# Substitutions in a minibinder against a BetI-type repressor domain

The target is the BetI-type transcriptional repressor C-terminal domain-containing protein from Streptomyces purpureus.

Target sequence: MLEQPPPRAILRACLGGMLPLDDKSRIGHRVSAAYFARAVHDEELRTEAREGIPKLAAFFANLLRQAQDRGEIAADRDPDTEAMLLISLADGLTAYTLLDVQTPERAEELLDQHLGRLFTPADDSPERP

Starting minibinder, 70 residues: SKNLTPEERKEKYKKGIKEHFAERGNIVLESLERVMDEYGISEESKEKQLKEAREQLSNLPPEDYEELLQ

In silico complex, binder last:
Amino acid sequence: MLEQPPPRAILRACLGGMLPLDDKSRIGHRVSAAYFARAVHDEELRTEAREGIPKLAAFFANLLRQAQDRGEIAADRDPDTEAMLLISLADGLTAYTLLDVQTPERAEELLDQHLGRLFTPADDSPERP
Amino acid sequence: SKNLTPEERKEKYKKGIKEHFAERGNIVLESLERVMDEYGISEESKEKQLKEAREQLSNLPPEDYEELLQ
């Protein structure tokens, strides 16, 4: 038996840590947003971003693969696709939290709703005719 | 006026982007450690898992990254 927390708990902690949930992290995220806004318009700067995002995606995909192997995620989900979607969600939640479109608490709620949908096994319904 | 040259400005932004991804990696490692503490994972297993995560998140050249996605 492997000694490890559930993959969902690890993902939730990591993704939550990436959100601007307190005053200190909001400042760091504002600085980062300025750098990435510049990179959208400059090919050389985009090269730097292209190096960082895939590493995080691969880490999350490995966790999602483990969850799928444990039957916690439907077998027909693609872990690499879902990892990139999770990062995209976290970045979008960050943007709208920094703009005060939503509260930090709402951002966490949305993250939890998405993880709840993702961590639904495909075919364990108790209903049978 | 006497501002950063275009090349100095670009180097500042490259550094900022690299620091952003380094900080993201640190956040992930800290979050992983916190969850392992919450679940009572042994120190031996925790050290092993943190070492593996740090290696995965930090030093891959761009060409090696695609193998990691396999």

However plausible they look, the structures and binding effects described here are computed, not measured.

## I41H/Q56L

With I41H/Q56L, predicted binding is about the same, and the starting design remains the parent. In the binder's loop, histidine keeps the contacts of I41 with target Q4 and P5 but loses E3. On helix 2, leucine still rests against target F59 but cannot replace the glutamine's hydrogen bond to the backbone of target A58. Binder S45 and S58 also lose hydrogen bonds to the target, so these polar links appear dispensable.

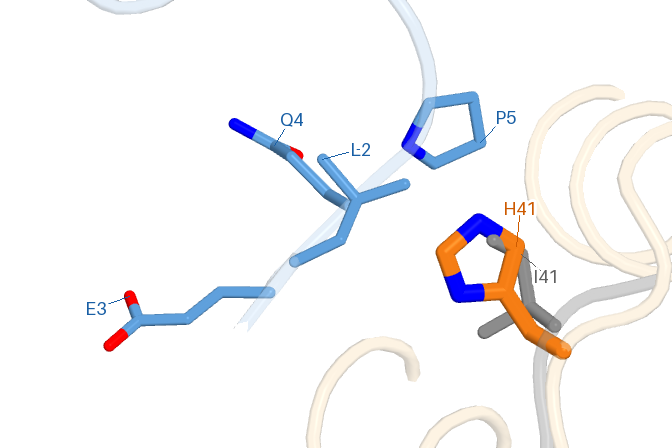
I41H beside target L2, E3, Q4 and P5, with the old side chain in gray, the new one in orange and target residues in blue. Throughout, dashed lines are the polar contacts of just the one model drawn; the discussion ignores those that don't recur across predictions.

## Y13F/K14M

The Y13F/K14M variant ranks level with the parent and is not kept. On helix 1, phenylalanine meets target Y35, R38 and L45 just as tyrosine does, suggesting that the hydroxyl adds little. Methionine gives up the lysine's salt bridge to target E44 and its contact with E48, and lies against L45 instead. The new nonpolar contact may offset the lost charge pair.

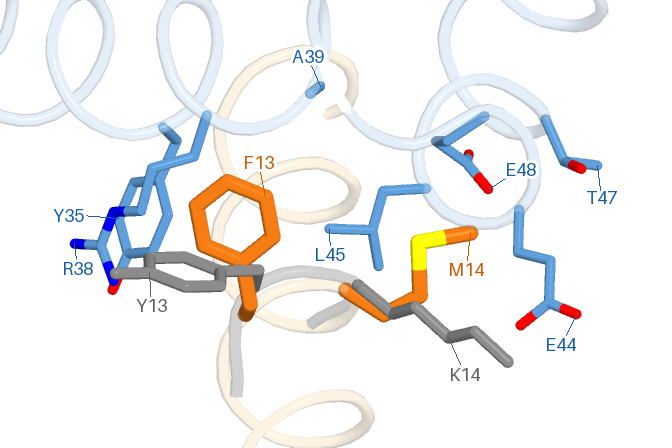
Y13F/K14M with target Y35, R38, E44, L45 and E48.

## G16A/S45N

G16A/S45N leaves predicted affinity essentially unchanged, so the parent stays. On helix 1, alanine sets a methyl group against target Y35, which glycine only grazes. On helix 2, asparagine touches target E3 without the serine's hydrogen bond to its backbone, and binder Q49 loses its bond there too. Binder V35 gains contact with target I10, and the small gains and losses may cancel.

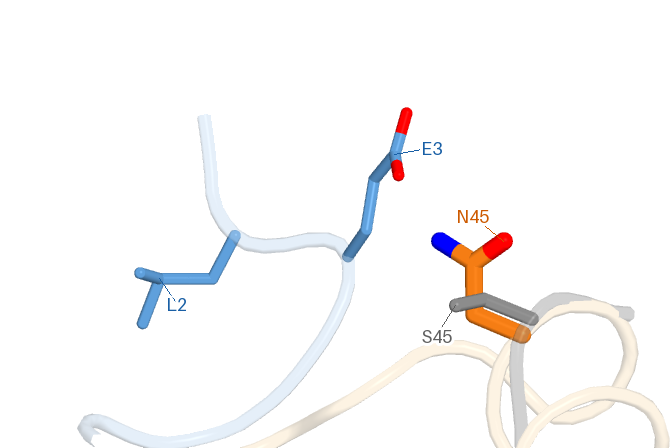
S45N next to target L2 and E3.

## S42V/Q70L

The calculation has no preference between S42V/Q70L and the parent, which is retained. Both are loop positions with no persistent target contact before or after, so the added hydrophobic surface has no evident partner.

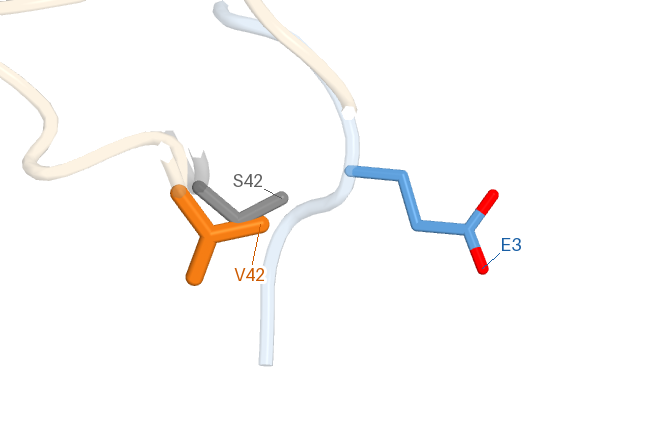
S42V shown with target E3.

## L32I/G40R

L32I/G40R ranks about the same as the parent and is set aside. On helix 1, the switch to branched isoleucine moves the contact from target I10 to F59, trading one hydrophobic neighbor for another. The loop arginine, like the glycine it replaces, forms no lasting contact with the target.

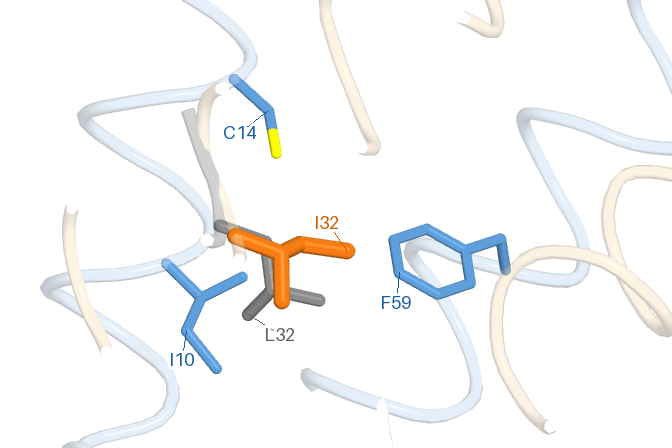
L32I among target I10, C14 and F59.

## L57I/Q70I

Predicted binding holds steady with L57I/Q70I, and neither substitution is carried forward. Isoleucine at binder position 57 keeps target F59 but no longer reaches target L56, while position 70 stays off the interface. An aliphatic side chain against F59 may be enough at this point on helix 2.

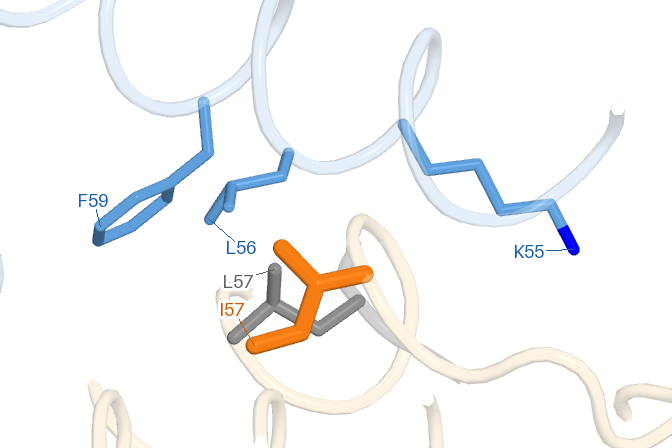
L57I with target K55, L56 and F59.

## H20M/S45N

H20M/S45N is a better predicted binder and becomes the parent. On helix 1, methionine gives up the histidine's hydrogen bond to target S32 but stays against that residue and extends to F36, an aromatic partner well suited to a flexible thioether. Binder N45 hydrogen-bonds to the backbone of target L2 instead of E3, which it still touches. Binder V35 again gains target I10, and binder Q49 again loses its bond to E3.

Since S45N brings no gain alongside G16A, methionine is the likelier contributor. Neither substitution is tested alone, however, and the bond to L2 is new here.

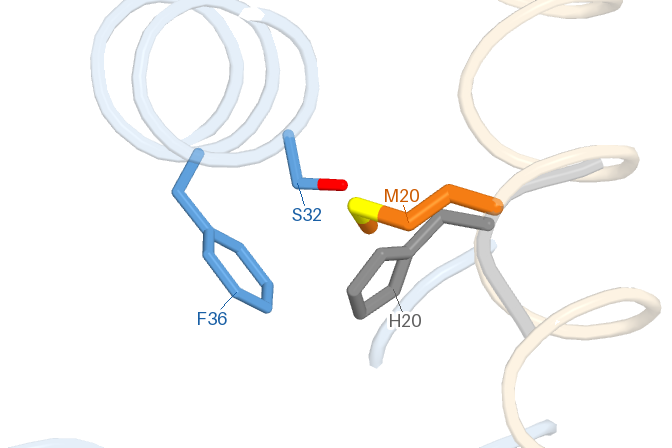
H20M beside target S32 and F36.

## S31A/N45S

S31A/N45S ranks alongside the new parent, which keeps S31 and N45. Alanine still fits against target A13 and C14 without the serine's hydrogen bond to the A13 backbone, so small size may matter more than the hydroxyl. Restoring S45 brings back the bonds from binder positions 45 and 49 to target E3. Binder M20 and F21 both lose target F36 at no apparent cost, which argues against that contact alone explaining the previous gain.

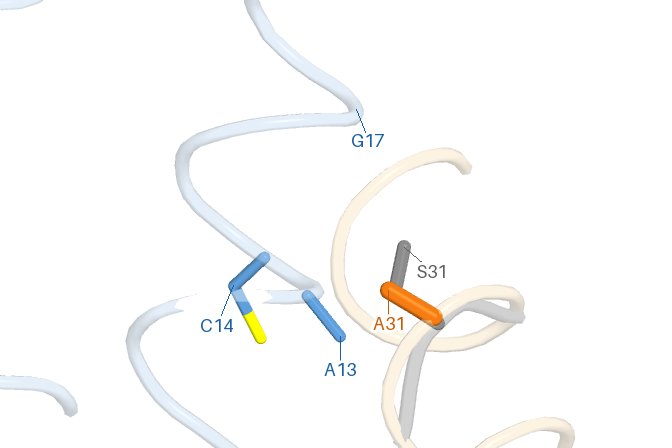
S31A with target A13, C14 and G17.

## I17K/K18L

Predicted affinity falls with I17K/K18L, and the variant is dropped. In the parent, I17 nestles among target Y35, L45 and E48. Lysine there loses Y35 and forms salt bridges with target E44 and E48, while binder K10 loses its own to D42 and E44. Leucine at position 18 no longer holds the contact with target E48. The new charge pairs seem to displace existing ones at the expense of hydrophobic packing, though either substitution could carry the penalty.

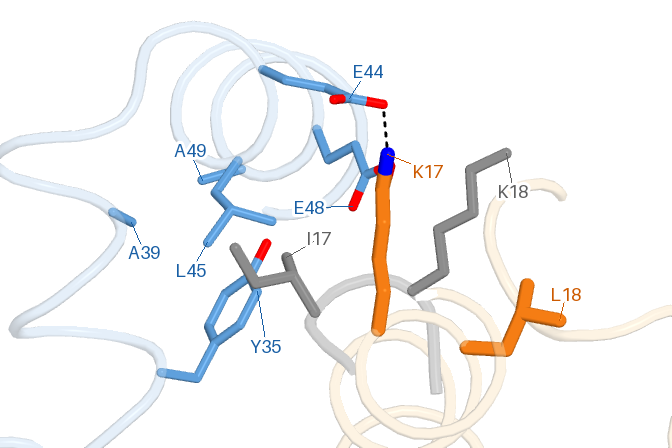
I17K/K18L facing target Y35, E44, L45 and E48.

## G16Q/Q56A

G16Q/Q56A is neither favored nor disfavored by the calculation, leaving the parent in place. Glutamine at binder position 16 lies against target Y35 and hydrogen-bonds to it, whereas alanine at 56 only brushes target F59 and K55. Either the effects balance or, as the earlier variants at both positions suggest, neither site matters much.

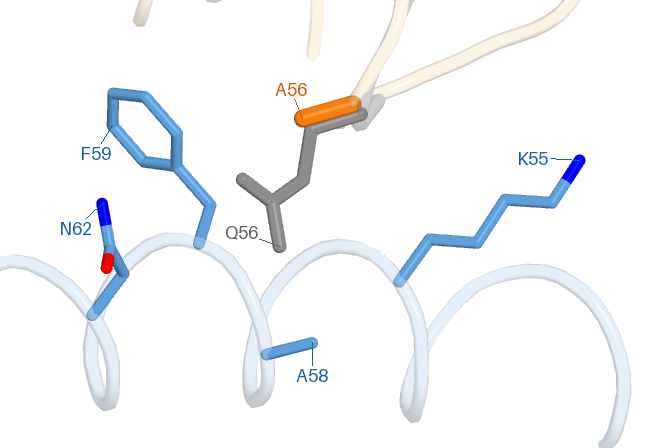
Q56A near target K55, A58, F59 and N62.

## V35E/L57G

V35E/L57G is a far poorer predicted binder and is discarded. Binder V35 sits in a nonpolar patch of target P5, A9, I10 and A13; glutamate loses I10 and brings a charge among the rest. Glycine at 57 removes the side chain that covers target L56 and F59, leaving only a glancing contact with K55, and may also loosen helix 2. Partly burying a carboxylate and removing a hydrophobic anchor are both plausible causes, and this pair cannot separate them.

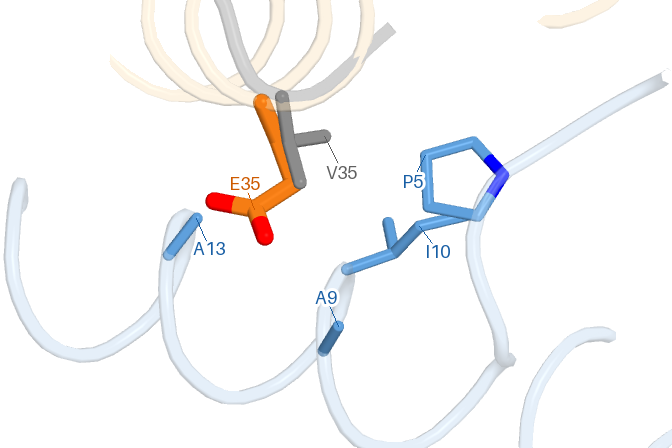
V35E among target P5, A9, I10 and A13.

## R24V/Y39M

The calculation disfavors R24V/Y39M, so the parent stands. Binder R24 touches target M18 and forms a salt bridge with D91, whereas valine contacts target L56 instead. Methionine at 39 keeps target P5 and P6 but loses A9, and lacks the flat ring that stacks well against prolines. Binder V35, I41 and L57 also shed contacts, so the loss may be spread across the interface.

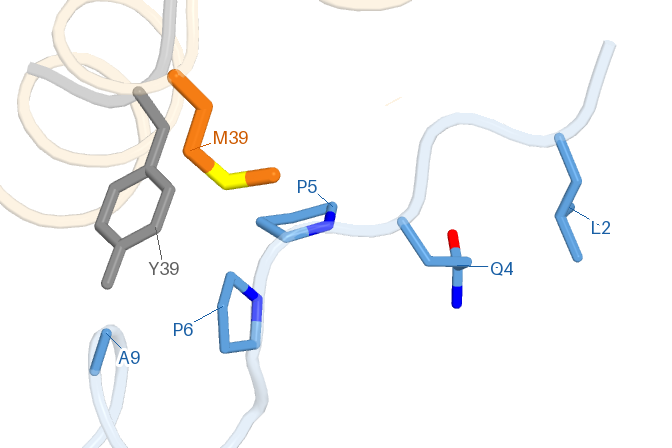
Y39M beside target P5, P6 and A9.

## R24N/N45K

Predicted binding is weaker for R24N/N45K, which is not adopted. Asparagine at 24 loses target M18 and D91 and finds no stable replacement. Lysine at 45 trades the hydrogen bond to target L2 for a salt bridge with E3, and contacts with target F36 and I10 lapse elsewhere. Both variants that shorten R24 rank worse, hinting that its reach or charge is useful, although each carries another substitution.

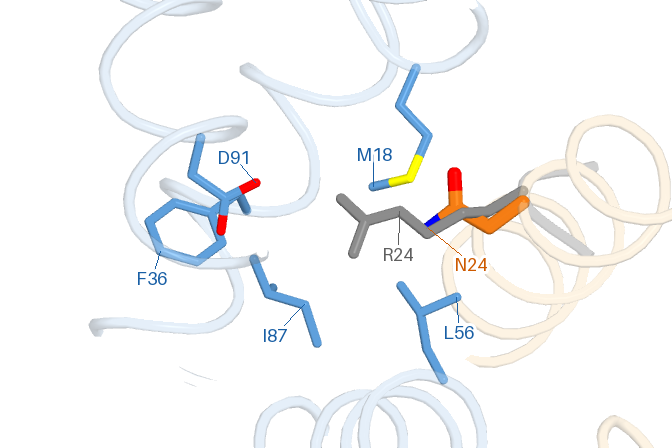
R24N with target M18, F36, L56, I87 and D91.

## V28F/L32F

V28F/L32F makes no appreciable difference to predicted affinity, and the parent is kept. Binder F28 retains target C14 and F59 and also reaches M18, L56 and F60. Binder F32 stays on target I10, which binder V35 loses. This hydrophobic surface evidently has room for larger side chains, but the contacts do not explain why covering more of it brings no gain.

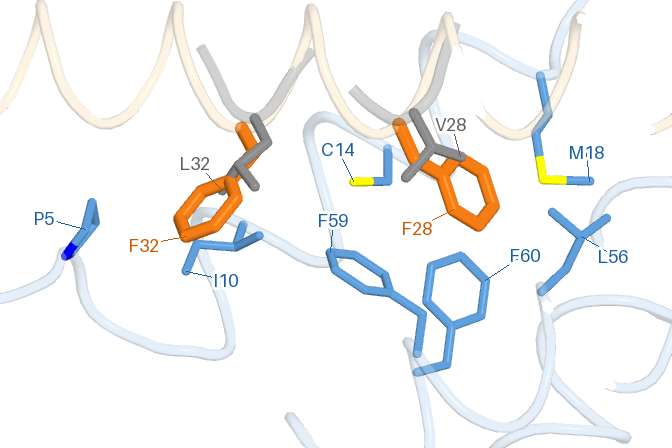
V28F/L32F among target I10, C14, M18, L56, F59 and F60.

## M20D/Y39F

M20D/Y39F ranks about even with the parent and does not replace it. Aspartate hydrogen-bonds to target S32 and still touches F36, so binder position 20 apparently need not be hydrophobic. Phenylalanine at 39 preserves the contacts with target P5, P6 and A9 and adds L2, consistent with the ring mattering more than the hydroxyl.

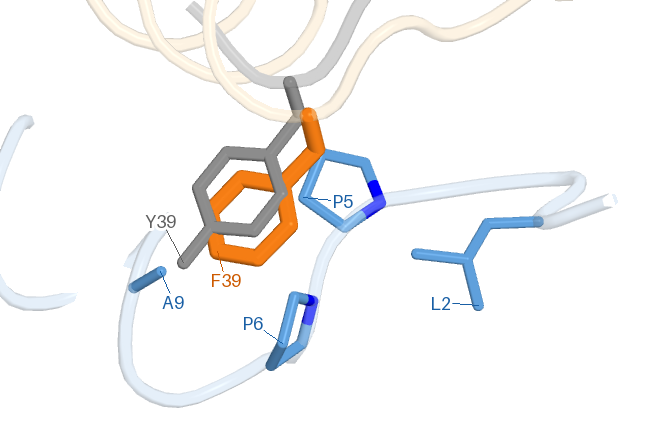
Y39F beside target L2, P5, P6 and A9.

## Y13E/F21N

Predicted affinity rises with Y13E/F21N, and both substitutions are carried forward. Glutamate at 13 keeps contact with target Y35 and L45 and replaces the parent tyrosine's hydrogen bond to R38 with a salt bridge. Asparagine at 21 gives up the ring's contacts with target F36, A49, G52 and I53 for a hydrogen bond to the backbone of E48. Binder K10 gains target L45, and binder M20 shifts from target F36 to Y35.

Matched polar partners may seat this part of helix 1 better than the aromatic rings do, but the credit cannot be divided. Binder R24 also loses its salt bridge to target D91, so that pair appears not to be essential.

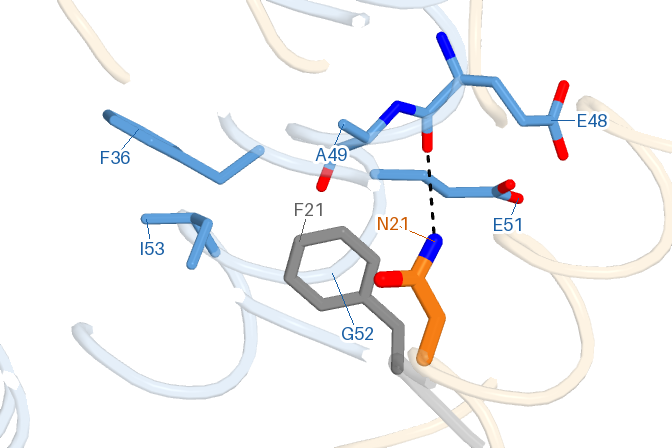
F21N with target F36, E48, A49, G52 and I53.

## Y13E/H20M/F21N/S45N and what the target wants

The best design overall carries Y13E/H20M/F21N/S45N. It ranks far better than the starting design, and its interface is predicted with confidence.

Final sequence: SKNLTPEERKEKEKKGIKEMNAERGNIVLESLERVMDEYGISEENKEKQLKEAREQLSNLPPEDYEELLQ

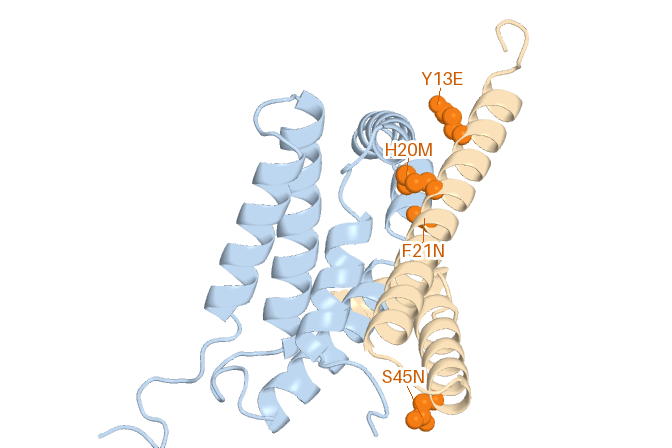
The final complex, with the target in pale blue, the binder in pale orange and the side chains that differ from the start as orange spheres.

The predictions favor nonpolar cover for the target's P5, P6, A9, I10, A13, C14, L56 and F59. The binder supplies it through V28, L32, V35, Y39 and L57. Valine at 35, leucine or isoleucine at 57 and an aromatic ring at 39 look worth preserving, while larger rings at 28 and 32 are tolerated without benefit.

Earlier along helix 1, the predictions favor a hydrophobic I17 surrounded by complementary polar groups: binder K10 toward target D42 and E44, binder E13 toward target R38, and binder N21 toward the backbone of target E48. Arginine is the safest choice at binder position 24, perhaps for its length, since it finishes against target L56. Binder positions 16, 20, 31, 45 and 56 accept more than one kind of side chain.

Because every variant pairs substitutions, the warnings apply most firmly to pairs. The calculation strongly disfavors a charge at 35 combined with glycine at 57. It also disfavors lysine at 17 with leucine at 18, and both pairs that shorten R24. An added salt bridge is no guarantee of stronger predicted binding, and hydrophobic residues on loops away from the target bring no predicted gain.